Target, a DUF4406 domain-containing protein from Porphyromonas levii: MNALKQKIYISGPITGLPEEKVRYDFHEAENRLRRLFPTYELVNPLHNVLPFDAPWEEHIEADLRIMEECNAVYFMDGWENSLGCQVEHARAVELLIDRYYQSPIKQKSHEKTIQ

Starting design, a 94-residue minibinder: SESSLTPKEAYKIIKKKYDKKKDKLSGPRRRIVERLIRTLRSIHNNPSPVKTINEDGDIVTSDESSEERANRYAQAIKSLVEKILSNPAAQRRR

Here is the predicted structure of the unmutated complex.
């Protein structure tokens, strides 16, 4: 009997960026997660079966179904300005899925005193 | 003054805006917005602590209170819904 392997979904900016940059950034995220979470299965939405040019709504709905089965989500820098990442974030909040962030959340707080 | 926005206040504002525009949205966009509105109703009950990976690779938990976190999520979801309602063109990739 095997323990269920933990899965971590990678959420990052895609829309409006050059495809080469997107692939590079997600690859770098995978490298970081392999080091930080070596026992996790990495779930990269760039590997989904939908055509790259499929409508945004079809991508986000498919990606949400995959993310919902994961134990955690990793949010890459820039996620705050990506509509797709924001939808994924809200869904993870709704489902109480663990959320990890590449950089500290930018918010109005005393811990992150704005200079 | 524009102090922090609660999930309940955000829900009222966004539900009203959505009801005015939902007939102009595609089926998939309506589903996305309705899911976001549902999230606003649930945040107050059980918001989870935020976990960040620091520069040393350690996992740290935010000191943000549950109320502060819920209000931050509510404001973010409100802004997200407003962007979805105002964007007339579907994009080809997320």
């Amino acid at each position: 009997m095997n323990a269920l392997k933990q899965k971590i979904y990678i959420s990052g900016p895609i829309t409006g960026l050059p495809e080469e940059k997107v692939r590079y950034d997600f690859h770098e995220a995978e490298n970081r997660l392999r080091r930080l979470f070596p026992t996790y299965e990495l779930v990269n939405p760039l590997h989904n079966v939908l055509p790259f040019d499929a409508p945004w709504e079809e991508h986000i709905e498919a990606d949400l179904r995959i993310m919902e089965e994961c134990n955690a989500v990793y949010f890459m820098d820039g996620w705050e300005n990506s509509l797709g990442c924001q939808v994924e974030h809200a869904r993870a909040v709704e489902l109480l899925i663990d959320r990890y962030y590449q950089s500290p959340i930018k918010q109005k707080s005393h811990e992150k005193t704005i200079q | 003054s524009e102090s922090s926005l609660t999930p309940k206040e955000a829900y009222k504002i966004i539900k009203k805006k959505y009801d005015k525009k939902k007939d102009k949205l595609s089926g998939p966009r309506r589903r996305i917005v309705e899911r976001l509105i549902r999230t606003l109703r649930s945040i107050h009950n059980n918001p989870s602590p935020v976990k960040t990976i620091n520069e040393d690779g350690d996992i740290v938990t935010s000191d943000e209170s549950s109320e502060e976190r819920a209000n931050r999520y509510a404001q973010a979801i409100k802004s997200l819904v407003e962007k979805i309602l105002s964007n007339p063109a579907a994009q080809r990739r997320r």

The site runs across the target's helices and onto a neighboring strand. The binder's second and third helices cover target Trp56, Leu83, Val87 and Val93, with charged Glu57, Arg91 and Glu94 nearby. The binder's first strand pairs with the target's strand at Tyr101, and its arginine-rich tail reaches target Thr15, His59 and Asp63.

All structures and outcomes here are computed predictions, with nothing measured. Each trial makes several swaps in the binder together and is compared with the best design so far.

## Trial 1

K51Y + T52V + A76I is predicted to be strongly deleterious. On the binder's first strand, Tyr51 keeps lysine's contact with target Tyr100, adds Asp98 and forms a backbone hydrogen bond with Arg99. Val52, however, gives up threonine's packing on target Ser103 and Pro104, while Ile76 only grazes target Trp79. The tail also loses its salt bridge to target Asp63. These losses may outweigh the gains.

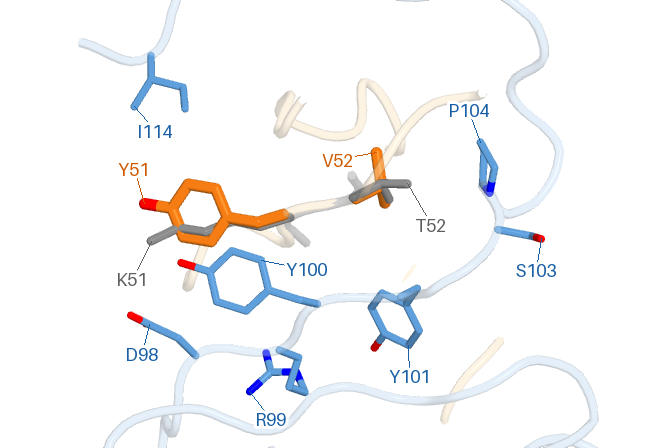
K51Y and T52V near target Asp98 to Tyr101, Ser103 and Pro104, with old side chains gray, new ones orange and target residues blue. Throughout, dashed lines are the polar contacts of just the one model drawn; only those that persist from model to model count as bonds in the text.

## Trial 2

The prediction for Y73W + L80A + R93E is deleterious. In the third helix, Trp73 still covers target His89 and Val93 but lacks the tyrosine hydroxyl, and the hydrogen bond to target Arg99 disappears. Ala80 retains only Gln86 of leucine's target partners. In the tail, Glu93 reverses the charge and loses arginine's hold on target Thr15, Phe52 and His59.

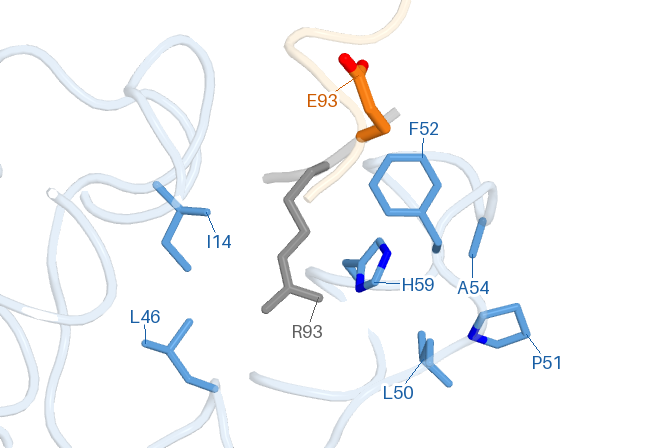
R93E near target Ile14, Phe52, Ala54 and His59.

## Trial 3

I32V + E64M + R93K is predicted to be strongly deleterious. The complex cannot be modelled with confidence, so only the old contacts offer clues. Binder Ile32 lies against target Trp56, Ile60 and Val87, a hydrophobic patch that the shorter valine might fill less well. The swaps also remove a loop glutamate touching target Gln107 and the tail arginine at His59.

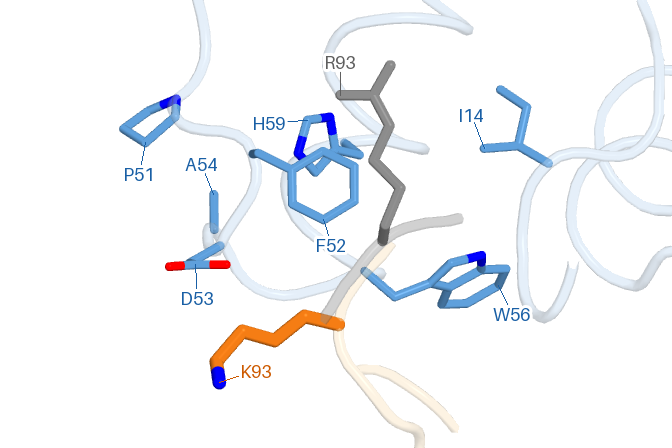
R93K near target Phe52, Trp56 and His59.

## Trial 4

A strongly deleterious effect is predicted for R31K + L80F + R93N. Lys31, in the second helix, fails to keep arginine's salt bridge with target Glu61. Phe80 trades target Val87 for Ser82, and binder Ile32 loses Val87 too, suggesting that the ring disturbs how the helices sit. Asn93 hydrogen-bonds to target His59 but lets go of Thr15 and Phe52.

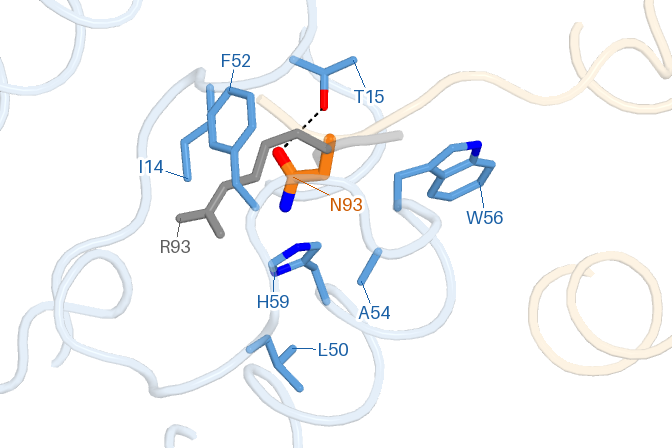
R93N near target Thr15, Phe52 and His59.

## Trial 5

P28L + N54T + A90M is predicted to be beneficial. Leu28 packs against target Glu57, as proline did, and Thr54 makes a backbone hydrogen bond with target Arg32. Where alanine hardly reached the target, the long, flexible Met90 lies on Trp56 and Leu83. In the tail, Arg93 takes over the salt bridge to target Asp63 from Arg94.

The added hydrophobic packing may help, though no swap is tested alone. All three are carried forward in the new best design so far.

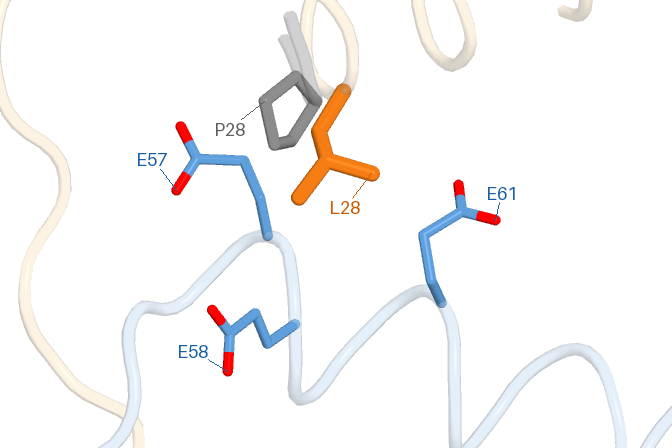
P28L near target Glu57, Glu58 and Glu61.

## Trial 6

D58E + R72F + R94Q is predicted to be strongly deleterious. Binder position 58 has no lasting target contact with either acid. Phe72 loses arginine's packing on target Ile105, and Gln94 loses both the hydrogen bond to the backbone of target Leu46 and firm contact with Phe52. The binder shifts on the target, perhaps because its tail is less well anchored.

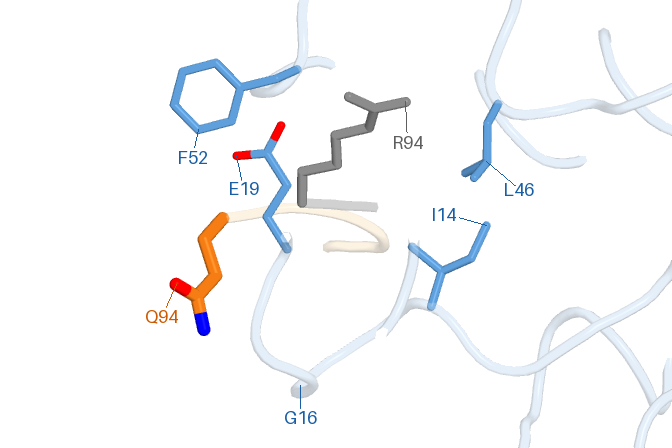
R94Q near target Gly16, Leu46 and Phe52.

## Trial 7

For R72Y + R93K + R94Q, the predicted effect is strongly deleterious. Tyr72 only brushes target Ile105. Lys93 keeps its positive charge, yet loses arginine's salt bridge with target Asp63 and its packing on Ile14 and His59. Gln94 again leaves target Leu46. Charge alone seems unable to hold the tail in this arrangement.

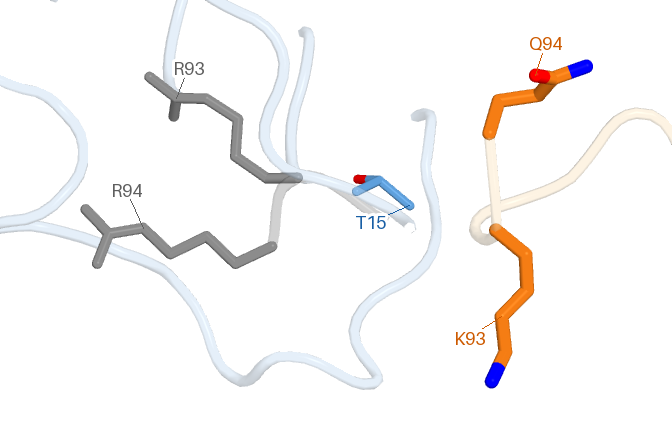
R93K and R94Q near target Thr15, with the old binder laid onto the new pose.

## Trial 8

R29Y + G57W + R92Q is predicted to be deleterious. Tyr29 replaces a salt bridge to target Glu57 with a hydrogen bond and adds packing on Trp56. Trp57, on the binder's second strand, finds no stable partner despite its size. Gln92 drops arginine's hydrogen bond to the backbone of target Asp53, and the whole binder shifts.

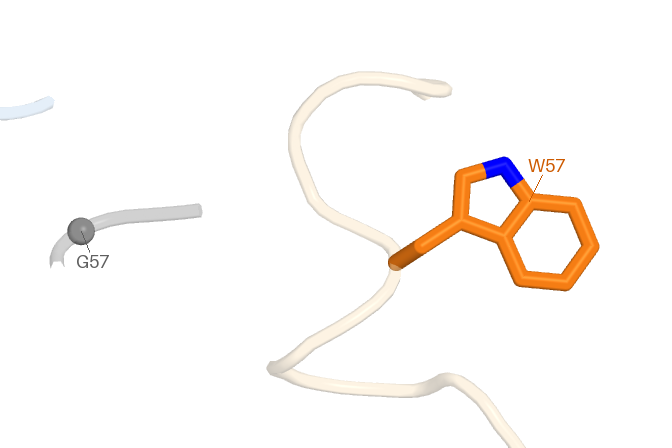
G57W, with the old binder laid onto the new pose and no target residue close enough to draw.

## Trial 9

K51N + R72I + R93A is predicted to have a strongly deleterious effect. Asn51 preserves packing on target Tyr100 and backbone pairing with Tyr101. Ile72 loses target Ile105, and Ala93 has neither the reach nor the charge to retain target Ile14, His59 and Asp63. Losing this tail anchor is a plausible cause.

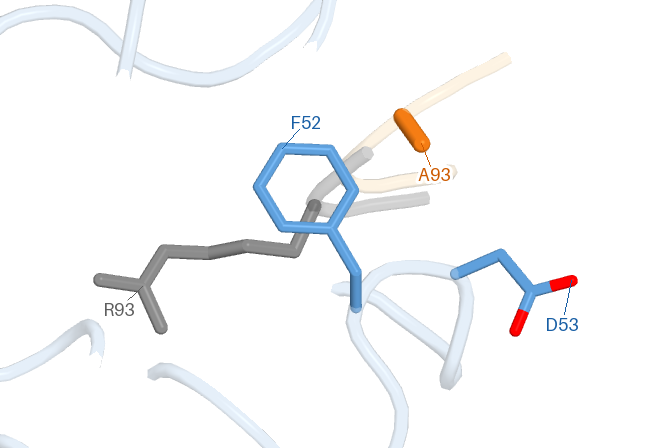
R93A near target Phe52 and Asp53, with the old binder laid onto the new pose.

## Trial 10

L28Y + T52F + R94V is also predicted to be strongly deleterious. Tyr28 extends from target Glu57 to Glu61. Phe52 moves onto target Tyr101, abandoning Ser103 and Pro104. Val94 cannot make arginine's side-chain hydrogen bond and leaves the target surface. The new aromatic contacts apparently do not compensate.

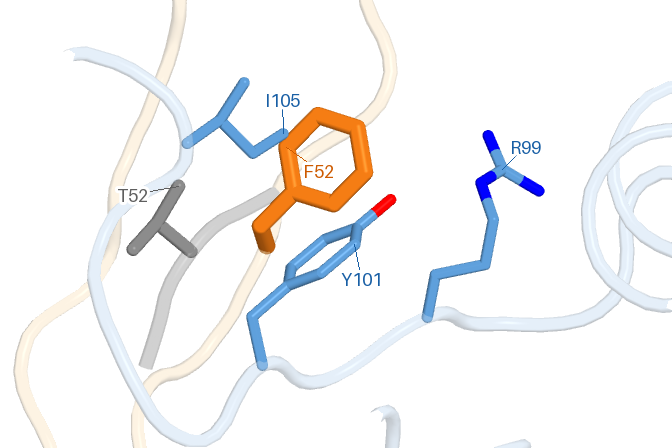
T52F near target Arg99, Tyr101 and Ile105, with the old binder laid onto the new pose.

## Trial 11

The prediction for K51Y + A76I + L80A is beneficial. Tyr51 lies along target Asp98, Arg99 and Tyr100, extending the backbone pairing to Arg99. Ile76 packs on target Trp79 and Gln86, which alanine did not reach. Ala80 surrenders target Leu83 and Val87 but gains a backbone hydrogen bond with Gln86. Binder Ser79 now also bonds to Gln86, and binder Leu36 covers Val87.

Enlarging position 76 while shrinking 80 may let the third helix settle more closely. Each swap appeared earlier in a deleterious set, so context seems to matter. All three join the best design so far.

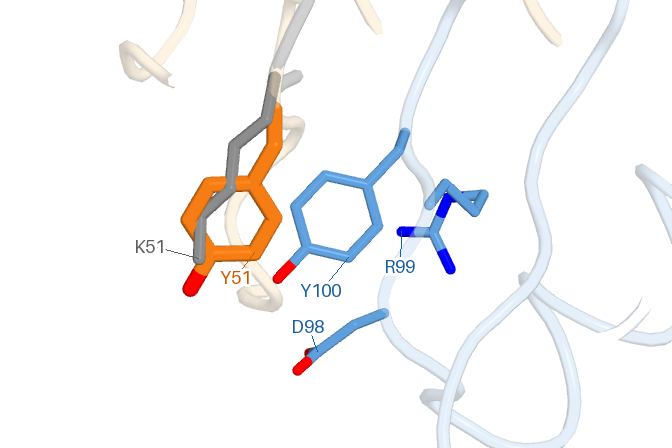
K51Y beside target Asp98, Arg99 and Tyr100.

## Trial 12

L28F + L36M + I77P is predicted to be strongly deleterious, and no reliable complex emerges. The original side chains rest on target Glu57, Val87 and Ala90, respectively. Proline lacks the backbone NH that a helix needs, so Pro77 may distort the third helix, although the other swaps could contribute.

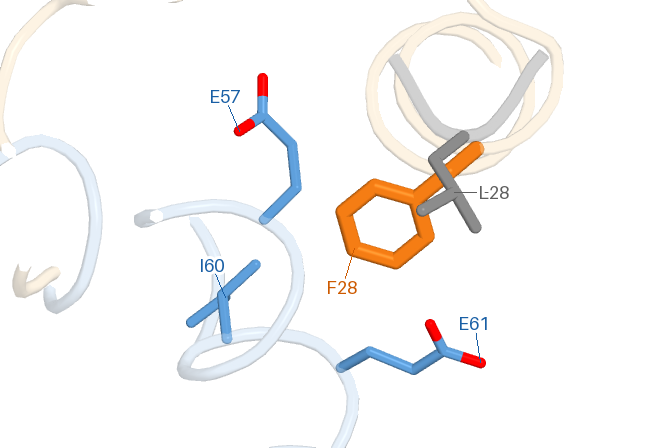
L28F near target Glu57, Ile60 and Glu61.

## Trial 13

A deleterious effect is predicted for I43L + I76D + R94N. Loop positions 43 and 94 make little target contact before or after. Asp76 loses isoleucine's packing on target Trp79 and Gln86, and a short, charged side chain probably suits the indole surface poorly. Binder Tyr51 also loses its backbone bond with target Arg99.

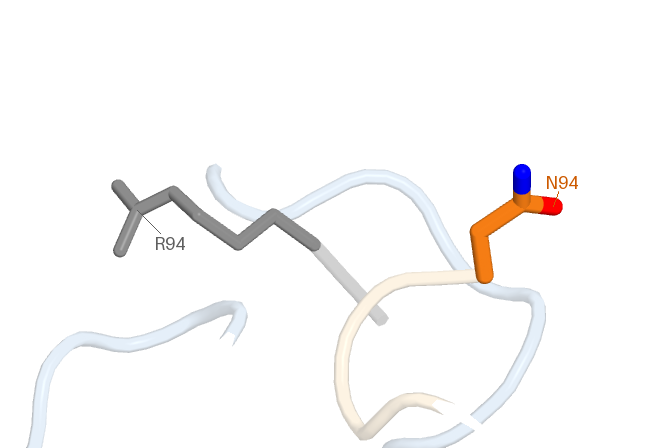
R94N, with the old binder laid onto the new pose and no target residue near enough to show.

## Trial 14

P49E + R72I + M90V is predicted to be neutral, and the swaps are not kept. Glu49 only skims target Arg99, as proline did, and Ile72 preserves packing on target Ile105. Val90 gives up methionine's hold on target Trp56 and Leu83. Either that hold is dispensable here, or new contacts, such as binder Val50 on target Arg99, offset it.

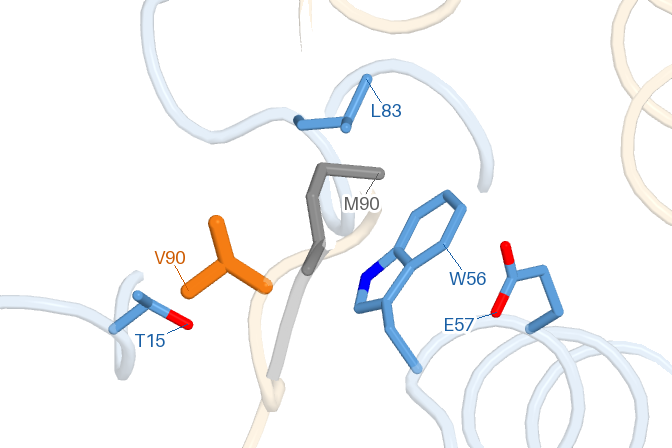
M90V near target Trp56, Glu57 and Leu83.

## Trial 15

L36H + N46S + K83N is predicted to be strongly deleterious. There is no trustworthy model of the new contacts. Polar histidine replaces the leucine on target Val87. Shorter side chains replace Asn46, which bonds to the backbone of target Val93, and Lys83, which bonds to target Asn81 and Gln86. Any of these could matter.

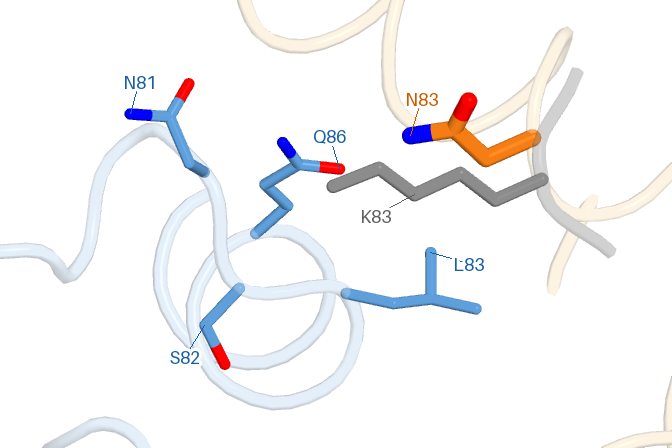
K83N near target Asn81, Leu83 and Gln86.

## Trial 16

For R35K + Y73F + K83M, the predicted outcome is deleterious. Lys35 still packs on target Arg91. Phe73 keeps target His89 and Val93 but loses the hydrogen bond to Arg99, as tryptophan did. Met83 keeps target Leu83 but cannot bond to Asn81 or Gln86. With their packing preserved, the missing polar groups are the likeliest explanation.

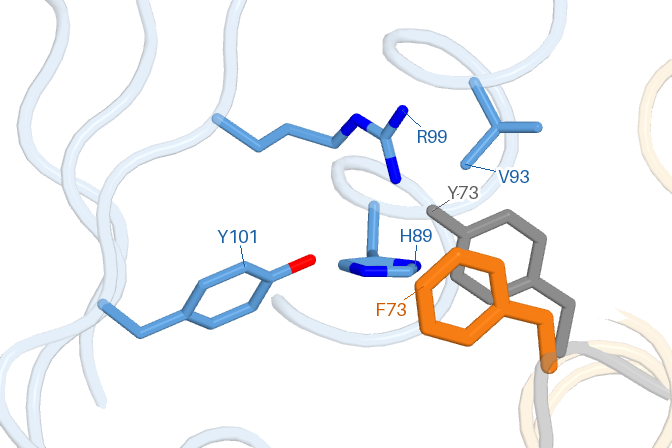
Y73F among target His89, Val93, Arg99 and Tyr101.

## Trial 17

R29D + I59L + R93K is predicted to be neutral, leaving the best design so far unchanged. Asp29 forfeits the salt bridge to target Glu57, and Leu59 keeps target Tyr100 but loses Phe37. Arg93 hardly touches the target in this design, which may be why lysine is tolerated now. New tail contacts with target Trp56 and Ile14 may balance the losses.

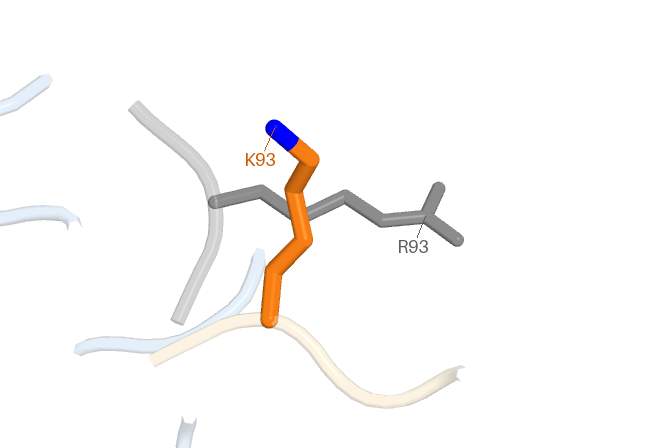
R93K, with no target residue close enough to draw.

## What the predictions favor

The overall best design comes from trial 11 and carries P28L + K51Y + N54T + A76I + L80A + A90M. It is predicted to be much better than the start, with a confidently modelled interface.

Final design: SESSLTPKEAYKIIKKKYDKKKDKLSGLRRRIVERLIRTLRSIHNNPSPVYTITEDGDIVTSDESSEERANRYAQIIKSAVEKILSNPAMQRRR

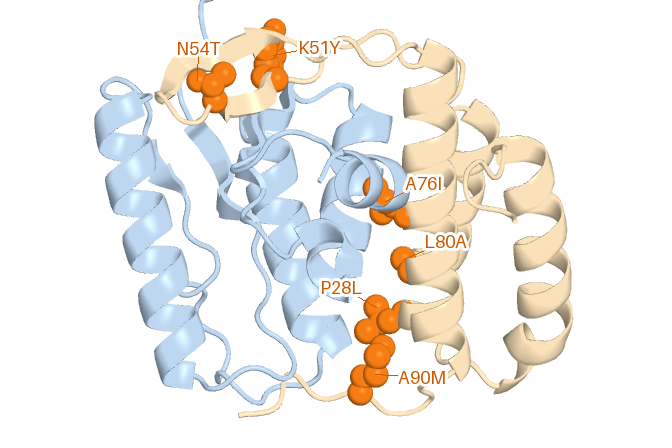
The whole final complex, with the target pale blue, the binder pale orange and side chains that differ from the start as orange spheres.

Because swaps come in groups, preferences at single positions remain inferences. The predictions favor aliphatic side chains at the center: binder Ile32 and Leu36 over target Val87, Ile76 on Trp79, Ile77 on Ala90, and Ile84 on Trp56 and Leu83. A small residue at binder position 80 fits alongside Ile76. Along the target's strand, they favor backbone pairing through binder Tyr51 and Ile53, with Thr52 beside target Pro104.

Around this center, they favor hydrogen-bonding side chains: binder Tyr73 for target Arg99, Ser79 and Lys83 for Gln86, and Asn46 for the Val93 backbone. They also favor tail arginines, one of which can reach target His59 and Asp63, a role that Arg92 fills in the final model.

The changes to avoid, on these predictions, are stripping the tail of arginine, removing the polar groups at binder positions 73 and 83, making 52 hydrophobic, and placing an aromatic ring at 28, a polar residue at 36, an acid at 76 or proline inside the third helix.